Changing a Minibinder Against an Archaeal CoA-Binding Protein

Target, a CoA-binding protein from Archaea (possibly one domain of it): MRIAIIGASKNREKFSNKAVRAYKENHHVVFPVNPNEREIEGLACYNSVFEIPLDIDAASIYLPPALGIKVADDIIKKKIKKVYLNPGSESDEIIRKLKKKRIQVLQECSIKAIGIDPEKYK

Starting design, a 70-residue minibinder: DEELSDEELARRLRPILRSVAASGNLEEMVNVFREFAEKTGRDAEEMARRFRHFIQPRFSLREILRELRQ

The two are predicted to dock like this:
Amino acid sequence: MRIAIIGASKNREKFSNKAVRAYKENHHVVFPVNPNEREIEGLACYNSVFEIPLDIDAASIYLPPALGIKVADDIIKKKIKKVYLNPGSESDEIIRKLKKKRIQVLQECSIKAIGIDPEKYK
Amino acid sequence: DEELSDEELARRLRPILRSVAASGNLEEMVNVFREFAEKTGRDAEEMARRFRHFIQPRFSLREILRELRQ
Repeated sequence: MRIAIIGASKNREKFSNKAVRAYKENHHVVFPVNPNEREIEGLACYNSVFEIPLDIDAASIYLPPALGIKVADDIIKKKIKKVYLNPGSESDEIIRKLKKKRIQVLQECSIKAIGIDPEKYK
Repeated sequence: DEELSDEELARRLRPILRSVAASGNLEEMVNVFREFAEKTGRDAEEMARRFRHFIQPRFSLREILRELRQ
């Protein structure tokens, strides 16, 4: 699966960094998205999900709701059909906006969604 | 899209190949070459040979070429 990790971090203590490592190690193609970084965990980091020059199967959001709603437009433009809203990123507004465009919204930890325990990653 | 210079193609494809190699997903590596070849009007096998140094540390060029020929 091709997955964008939106709000990815260089900080290995953050779940958004653990998500990059977990998906990569489980044979998924990972695209970190963070406009403040060039590279995360050896992978090129993109300014926005829209700038990734491939079709993307899913996005995992690690942003507070105020920032997440801005990214929802990019997800819609990219025609991503599946979005993980990790704990702390949820809001009624982003959920309604995505569901209106027939995007599957999963309100859960995206690391646990692939059967991985986040505490496995330091 | 279809009018990328060789330099621009390399700039776009290189970080993608690093991500796919990091995944260990052979099928995705083959799909990336097919997708870019189709979008740019280029030969997928020539692209795989040109970028072989990103393929070979993780995948055999031979197995990529075999899959592209199917």

The site comprises strand residues and neighboring loops of the target, with helical K24 alongside. In the starting model, the binder's first helix sets I16 against target P53 and L54, V20 against V29, and A22 against K24. Binder S23 and the loop residue N25 hydrogen-bond with target H27. On the second helix, E28 and E35 form salt bridges with target R2, while F36 rests on P53 and L54.

All structures here, and all verdicts on whether a change helps, harms or preserves binding, come from computation rather than measurement. Every change is made to the binder, and each design is compared with the running best, initially the starting design.

1. The predicted binding call for R18→Y/S23→Q/N25→H/E35→K is a large loss. The design cannot be placed reliably on the target, so only its former contacts offer clues. Binder S23 and N25 both engage target H27, where larger side chains may not fit, and lysine at 35 reverses a charge paired with target R2.

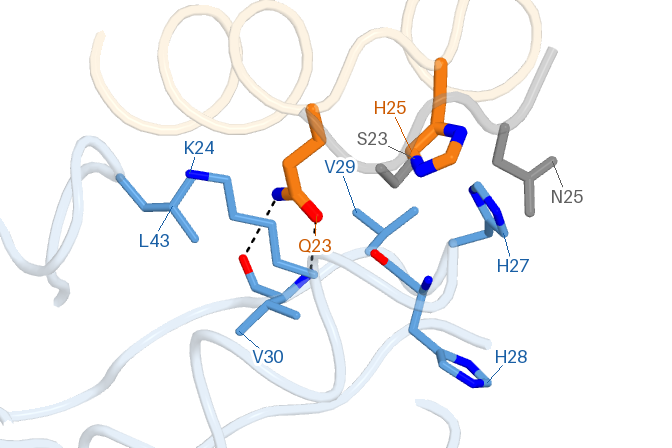
Binder changes S23→Q and N25→H near target H27, H28 and V29, with old side chains gray, new ones orange and target residues blue. The close-ups each come from a single predicted structure, whose polar contacts are dashed; a bond that most other predictions lack is treated as absent in the text.

2. The expected consequence of E35→W is roughly preserved binding. Tryptophan gives up the salt bridge to target R2 and lies against P53 and L54 instead. Binder S19 gains a hydrogen bond to the target V30 backbone, while binder A22 loses target K24 and binder F36 loses L54. These exchanges apparently balance, suggesting that this salt bridge is replaceable. The change is not kept.

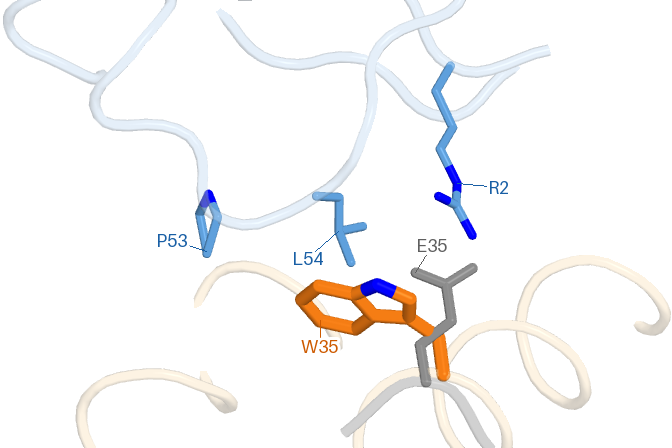
Binder E35→W with target R2, P53 and L54.

3. Following N31→D/V32→D/E35→D, modelled binding falls sharply, and no dependable complex emerges. Binder N31 and V32 originally only graze the target, both at R2 and the latter also at L54. Aspartate at 32 could place a charge beside that leucine, and the shorter acid at 35 may not reach R2.

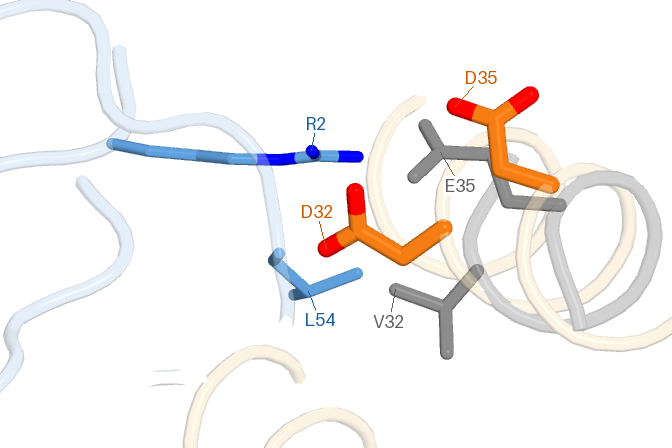
Binder E35→D and V32→D, laid onto the earlier design's pose, with target R2 and L54.

4. With G24→L/N25→D/K39→A, predicted affinity is greatly diminished versus the running best, and the binder's position is uncertain. Binder G24 and N25 lie in the loop beside target H27, whose backbone hydrogen-bonds with N25. Leucine restricts a turn more than glycine does, and aspartate lacks asparagine's donor group, so either could disturb this contact. Binder K39 only brushes target P53.

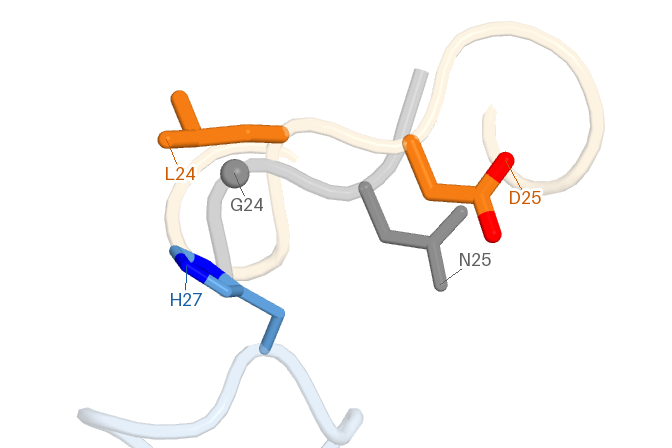
Binder N25→D and G24→L beside target H27.

5. If the binder is given S19→K/S23→N/E28→D, it will likely bind much worse. No trustworthy arrangement is found. Lysine may be too long for position 19, which faces target V29, V30 and L43. The other changes enlarge a serine fitted against target H27, H28 and V29 and shorten a glutamate that reaches R2.

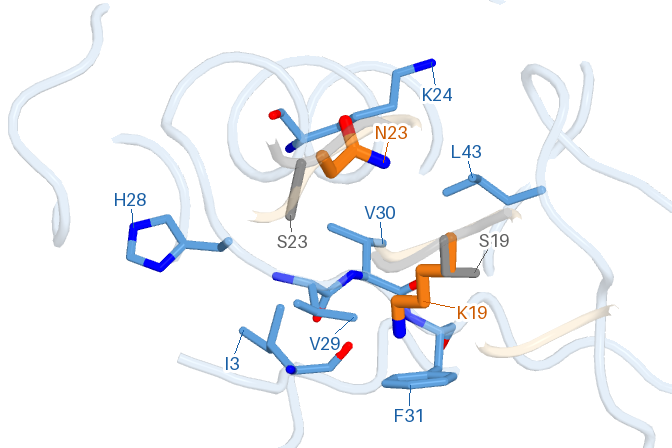
Binder S23→N and S19→K, laid onto the earlier design's pose, near target H28, V29, V30 and L43.

6. For R18→K/V20→F/F36→Y, the computed call is a heavy loss, with no settled binding mode. Binder R18 makes only glancing contact beforehand, but V20 meets target V29 and F36 meets P53 and L54. A bulky ring at 20 or an added hydroxyl at 36 could spoil these nonpolar fits.

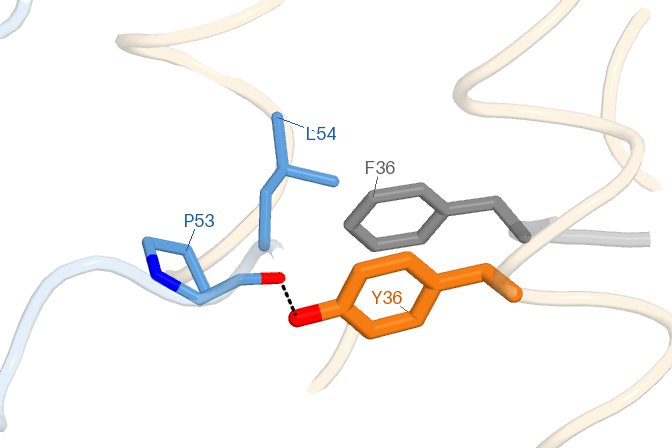
Binder F36→Y with target P53 and L54.

7. The predicted consequence of E28→D/E35→A/F36→G is severely weakened binding. The model no longer locates the binder with confidence. One acid paired with target R2 is shortened and the other removed, while glycine takes away the ring covering P53 and L54 and may loosen the helix. Their separate effects are unknown.

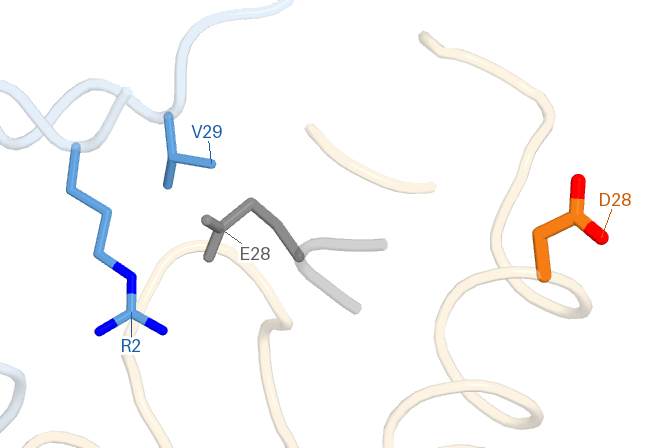
Binder E28→D, laid onto the earlier design's pose, with target R2 and V29.

8. Following I16→F/S23→P/E28→H/V32→I, expected binding is much reduced, and the docking is unreliable. Proline may distort the end of the first helix, where binder S23 makes a backbone hydrogen bond with target H27. Histidine removes an acid from beside target R2, and positions 16 and 32 both add bulk near target L54.

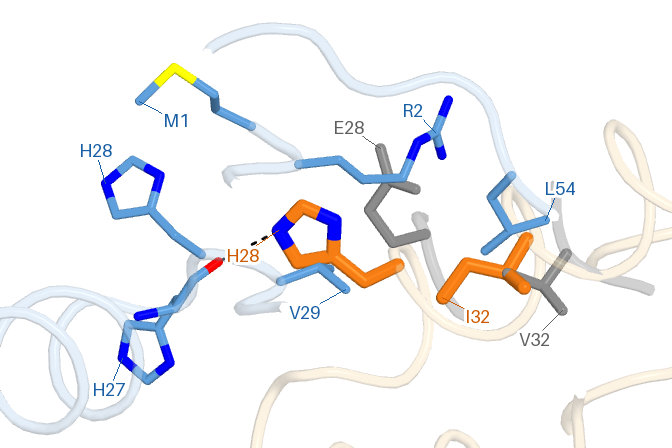
Binder E28→H and V32→I near target R2, V29 and L54.

9. With S19→N, predicted affinity is greatly improved over the running best. Serine only skims target V29, V30 and L43, whereas asparagine hydrogen-bonds to the backbones of V30 and A44 and nestles against L43 and A44. Its amide can both donate and accept hydrogen bonds and seems to have the reach to bridge these segments. Binder R18 also settles against target E39, while binder S23 loses contact with H28. This design becomes the running best.

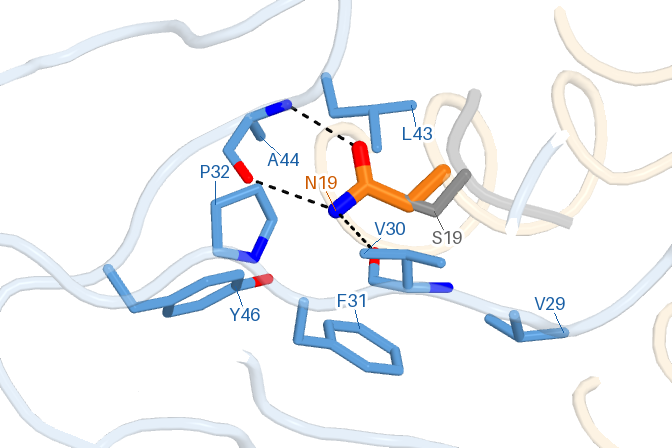
Binder S19→N with target V29, V30, L43 and A44.

10. Given P15→Y/R18→Q/V20→W/N25→T, the binder will likely bind far more weakly. It finds no well-defined place on the target. In the running best, binder R18 forms a salt bridge with target E39 and a hydrogen bond to the G42 backbone, and glutamine cannot supply the charge. Tryptophan may also crowd target V29, and threonine may miss the H27 backbone.

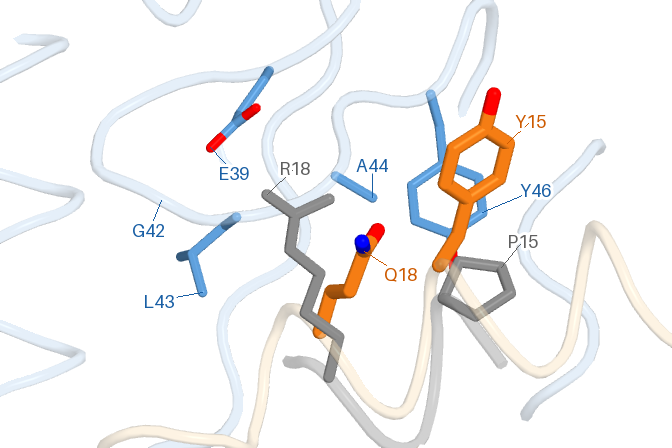
Binder R18→Q and P15→Y near target E39, G42, A44 and Y46.

11. The modelled call for N19→D/E28→R/E35→I/F36→I is a large loss, without a credible complex. Aspartate keeps the shape of binder N19 but cannot donate hydrogen bonds to the target backbone. Meanwhile, both acids facing target R2 disappear, one replaced by a like charge, and the aromatic cover over P53 and L54 is removed. Any of these could contribute.

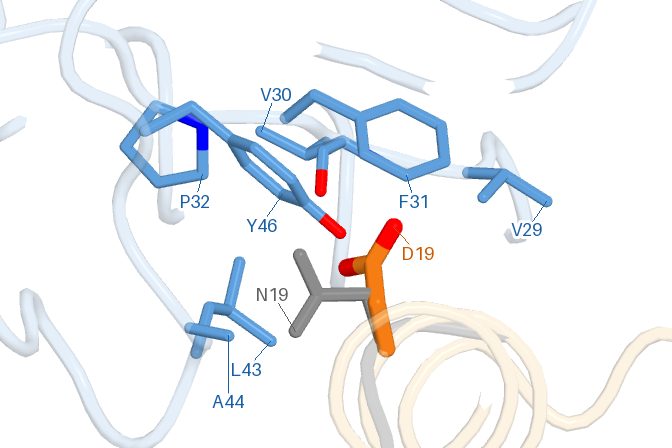
Binder N19→D, laid onto the earlier design's pose, with target V30, L43 and A44.

12. The computed consequence of N19→S/A22→L/E28→Y/F36→L is much weaker binding, with the binder's placement unresolved. Returning to serine undoes the gain of design 9 and probably explains part of the decline. The remaining changes add bulk at target K24, remove a charge paired with R2 and shrink the side chain over P53 and L54.

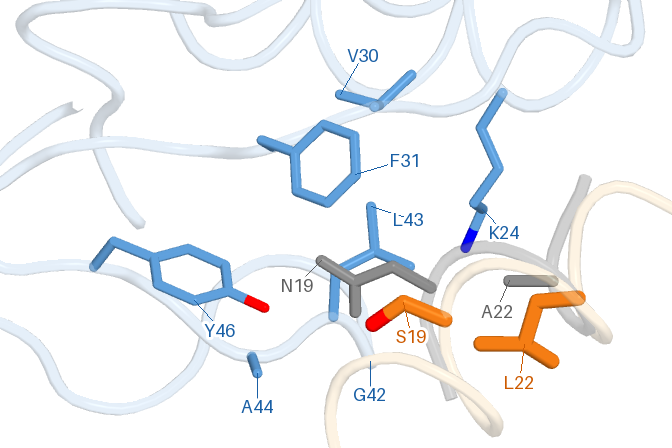
Binder N19→S and A22→L near target K24, V30, L43 and A44.

13. Following L9→I/I16→V/V32→T/E38→R, predicted binding is enhanced. Binder V16 retains target P53 and L54 and adds F31, while T32 keeps the contact with L54. Binder I9 stays clear of the target, and R38 only brushes D55. Binder E35 now touches target L54 and D55 and hydrogen-bonds to the D55 backbone. The smaller residue at 16 may let the helices sit closer, but no change is isolated. All four are carried forward.

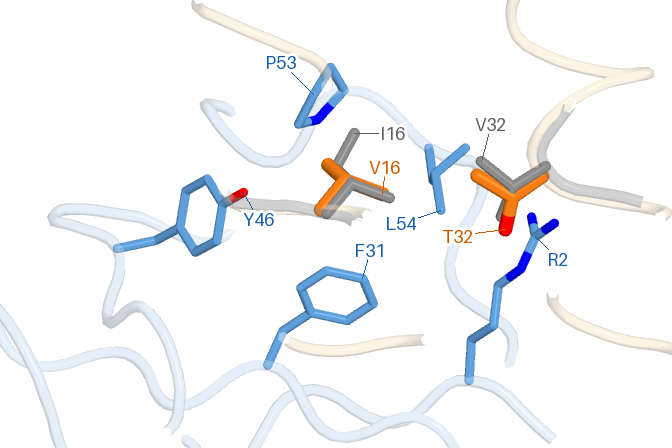
Binder I16→V and V32→T with target F31, P53 and L54.

14. With P15→W/R18→T/A22→G/K39→L, expected affinity falls far below that of the running best. Binder W15 lies against target A44 and Y46, T18 hydrogen-bonds to the A44 backbone, and N19 shifts from L43 toward F31 and Y46. However, the salt bridges from binder R18 to target E39 and from binder K39 to target D55 vanish, and G22 scarcely reaches K24. The new contacts apparently fail to compensate.

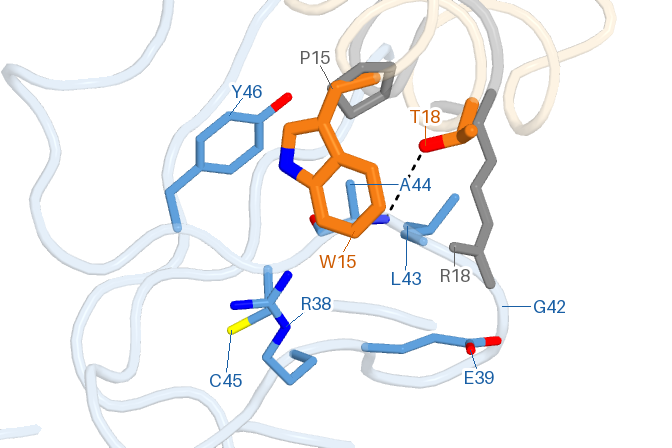
Binder R18→T and P15→W near target E39, G42, A44 and Y46.

15. If the binder is given R50→Q, it will likely bind about as well as before. Position 50 lies on the third helix, and neither side chain makes lasting contact with the target, which fits the neutral result. The running best keeps arginine.

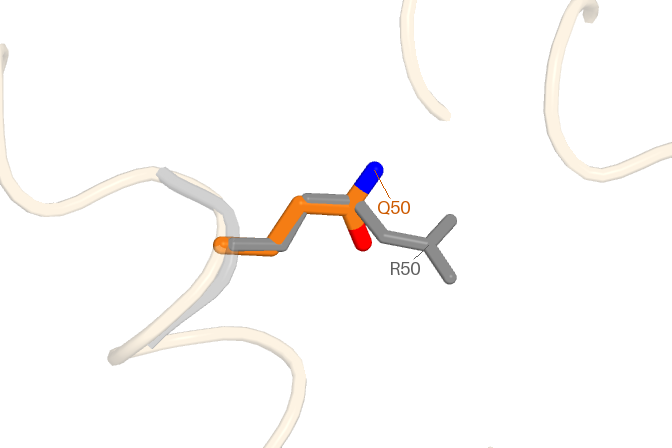
Binder R50→Q, with no target residue close enough to be drawn.

16. The predicted call for V16→I/N19→A/R50→K is a steep loss. Alanine cannot reproduce the hydrogen bonds from binder N19 to target V30 and A44. Isoleucine at 16 loses target F31, and binder T32 parts from L54, although S23 regains H28. Position 50 remains out of contact. In light of design 9, removal of the asparagine is probably a major cause.

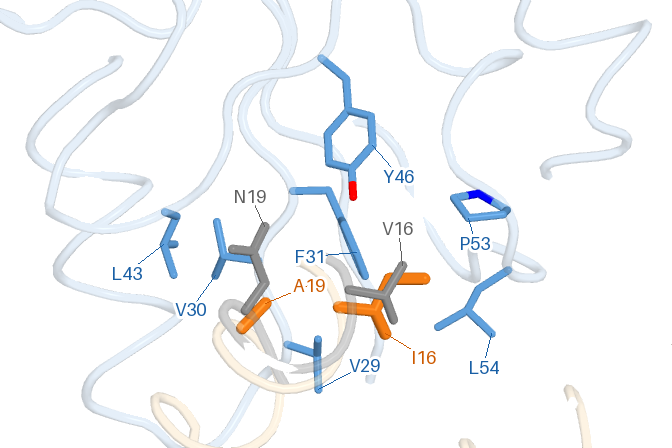
Binder N19→A and V16→I near target V30, F31, L43 and L54.

17. The modelled consequence of P15→E/R18→T/A22→G/E28→R is greatly weakened binding. Binder E15 touches target A44, and R28 hydrogen-bonds to the H27 backbone, but the salt bridges to target R2 from position 28 and to E39 from position 18 are gone. Binder G22 hardly meets K24, N25 releases H27, and F36 leaves L54. Design 14 shares R18→T/A22→G, which casts suspicion on that pair without separating them.

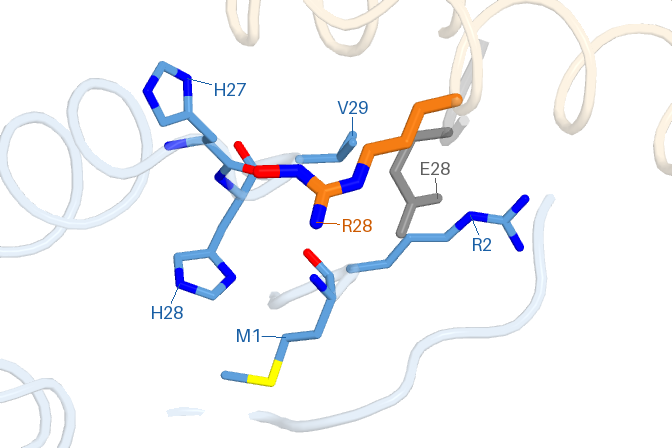
Binder E28→R near target R2, H27 and V29.

18. Following R12→L/L26→F/N31→D, computed binding is improved. The contacts do not explain why: binder position 12 still only grazes target P53, position 31 still only grazes R2, and position 26 stays off the interface. An acid near R2 or a better-packed binder might help. The result also suggests that N31→D need not be responsible for the loss in design 3. This design becomes the running best.

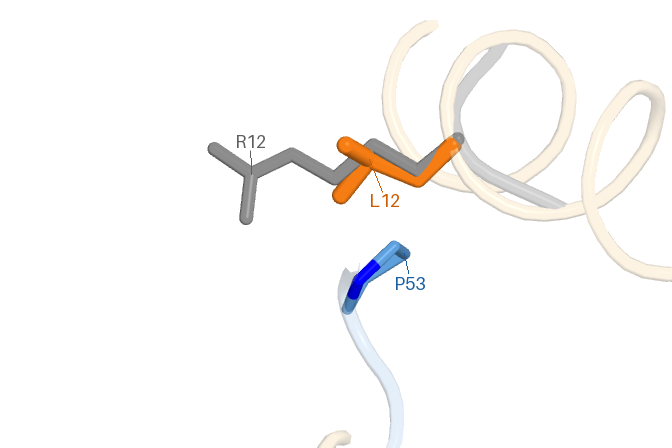
Binder R12→L near target P53.

19. With V20→T/S23→L/E28→L/E35→R, predicted affinity is far lower than in the running best, and no reliable complex forms in the model. Threonine brings a hydroxyl to target V29, and leucine at 23 may crowd H27. Both salt bridges to target R2 become impossible, which may outweigh any relief from removing acids near target D55 and D57.

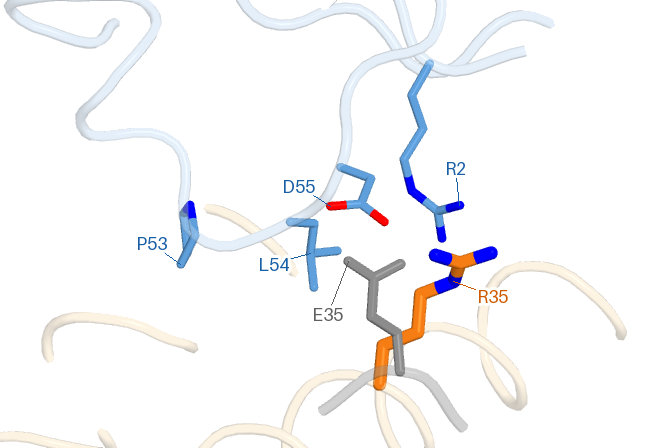
Binder E35→R near target R2, P53, L54 and D55.

The best overall is design 18, which has a confidently modelled interface and is predicted to bind far better than the starting design. It carries L9→I/R12→L/I16→V/S19→N/L26→F/N31→D/V32→T/E38→R.

Final sequence: DEELSDEEIARLLRPVLRNVAASGNFEEMVDTFREFARKTGRDAEEMARRFRHFIQPRFSLREILRELRQ

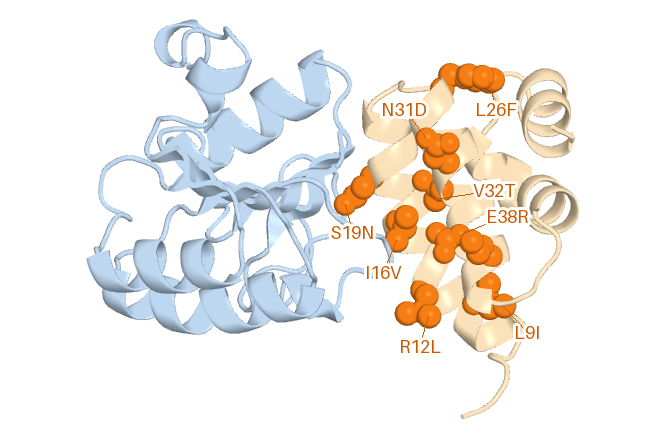
The final complex, with the target pale blue, the binder pale orange and the side chains that differ from the start shown as orange spheres.

Against this target, the predictions most clearly favor asparagine at binder position 19, bridging the backbones of target V30 and A44. They also favor modest nonpolar side chains along the first helix: V16 against target F31, P53 and L54, V20 against V29, and A22 against K24. Binder F36 and T32 complete the cover over the P53 and L54 patch, while small S23 and the amide of N25 hold target H27.

The favored charges complement the target's: binder R18 faces E39, K39 faces D55, and E28 and E35 face R2. Position 35 also accepts tryptophan in the starting design, and position 50 tolerates glutamine. The predictions discourage removing the amide at 19, adding bulk at 20 or 23, replacing F36, and giving up the charges at 18 and 28. These cautions rest on designs with several changes at once, so each is less certain than the predicted benefit of N19.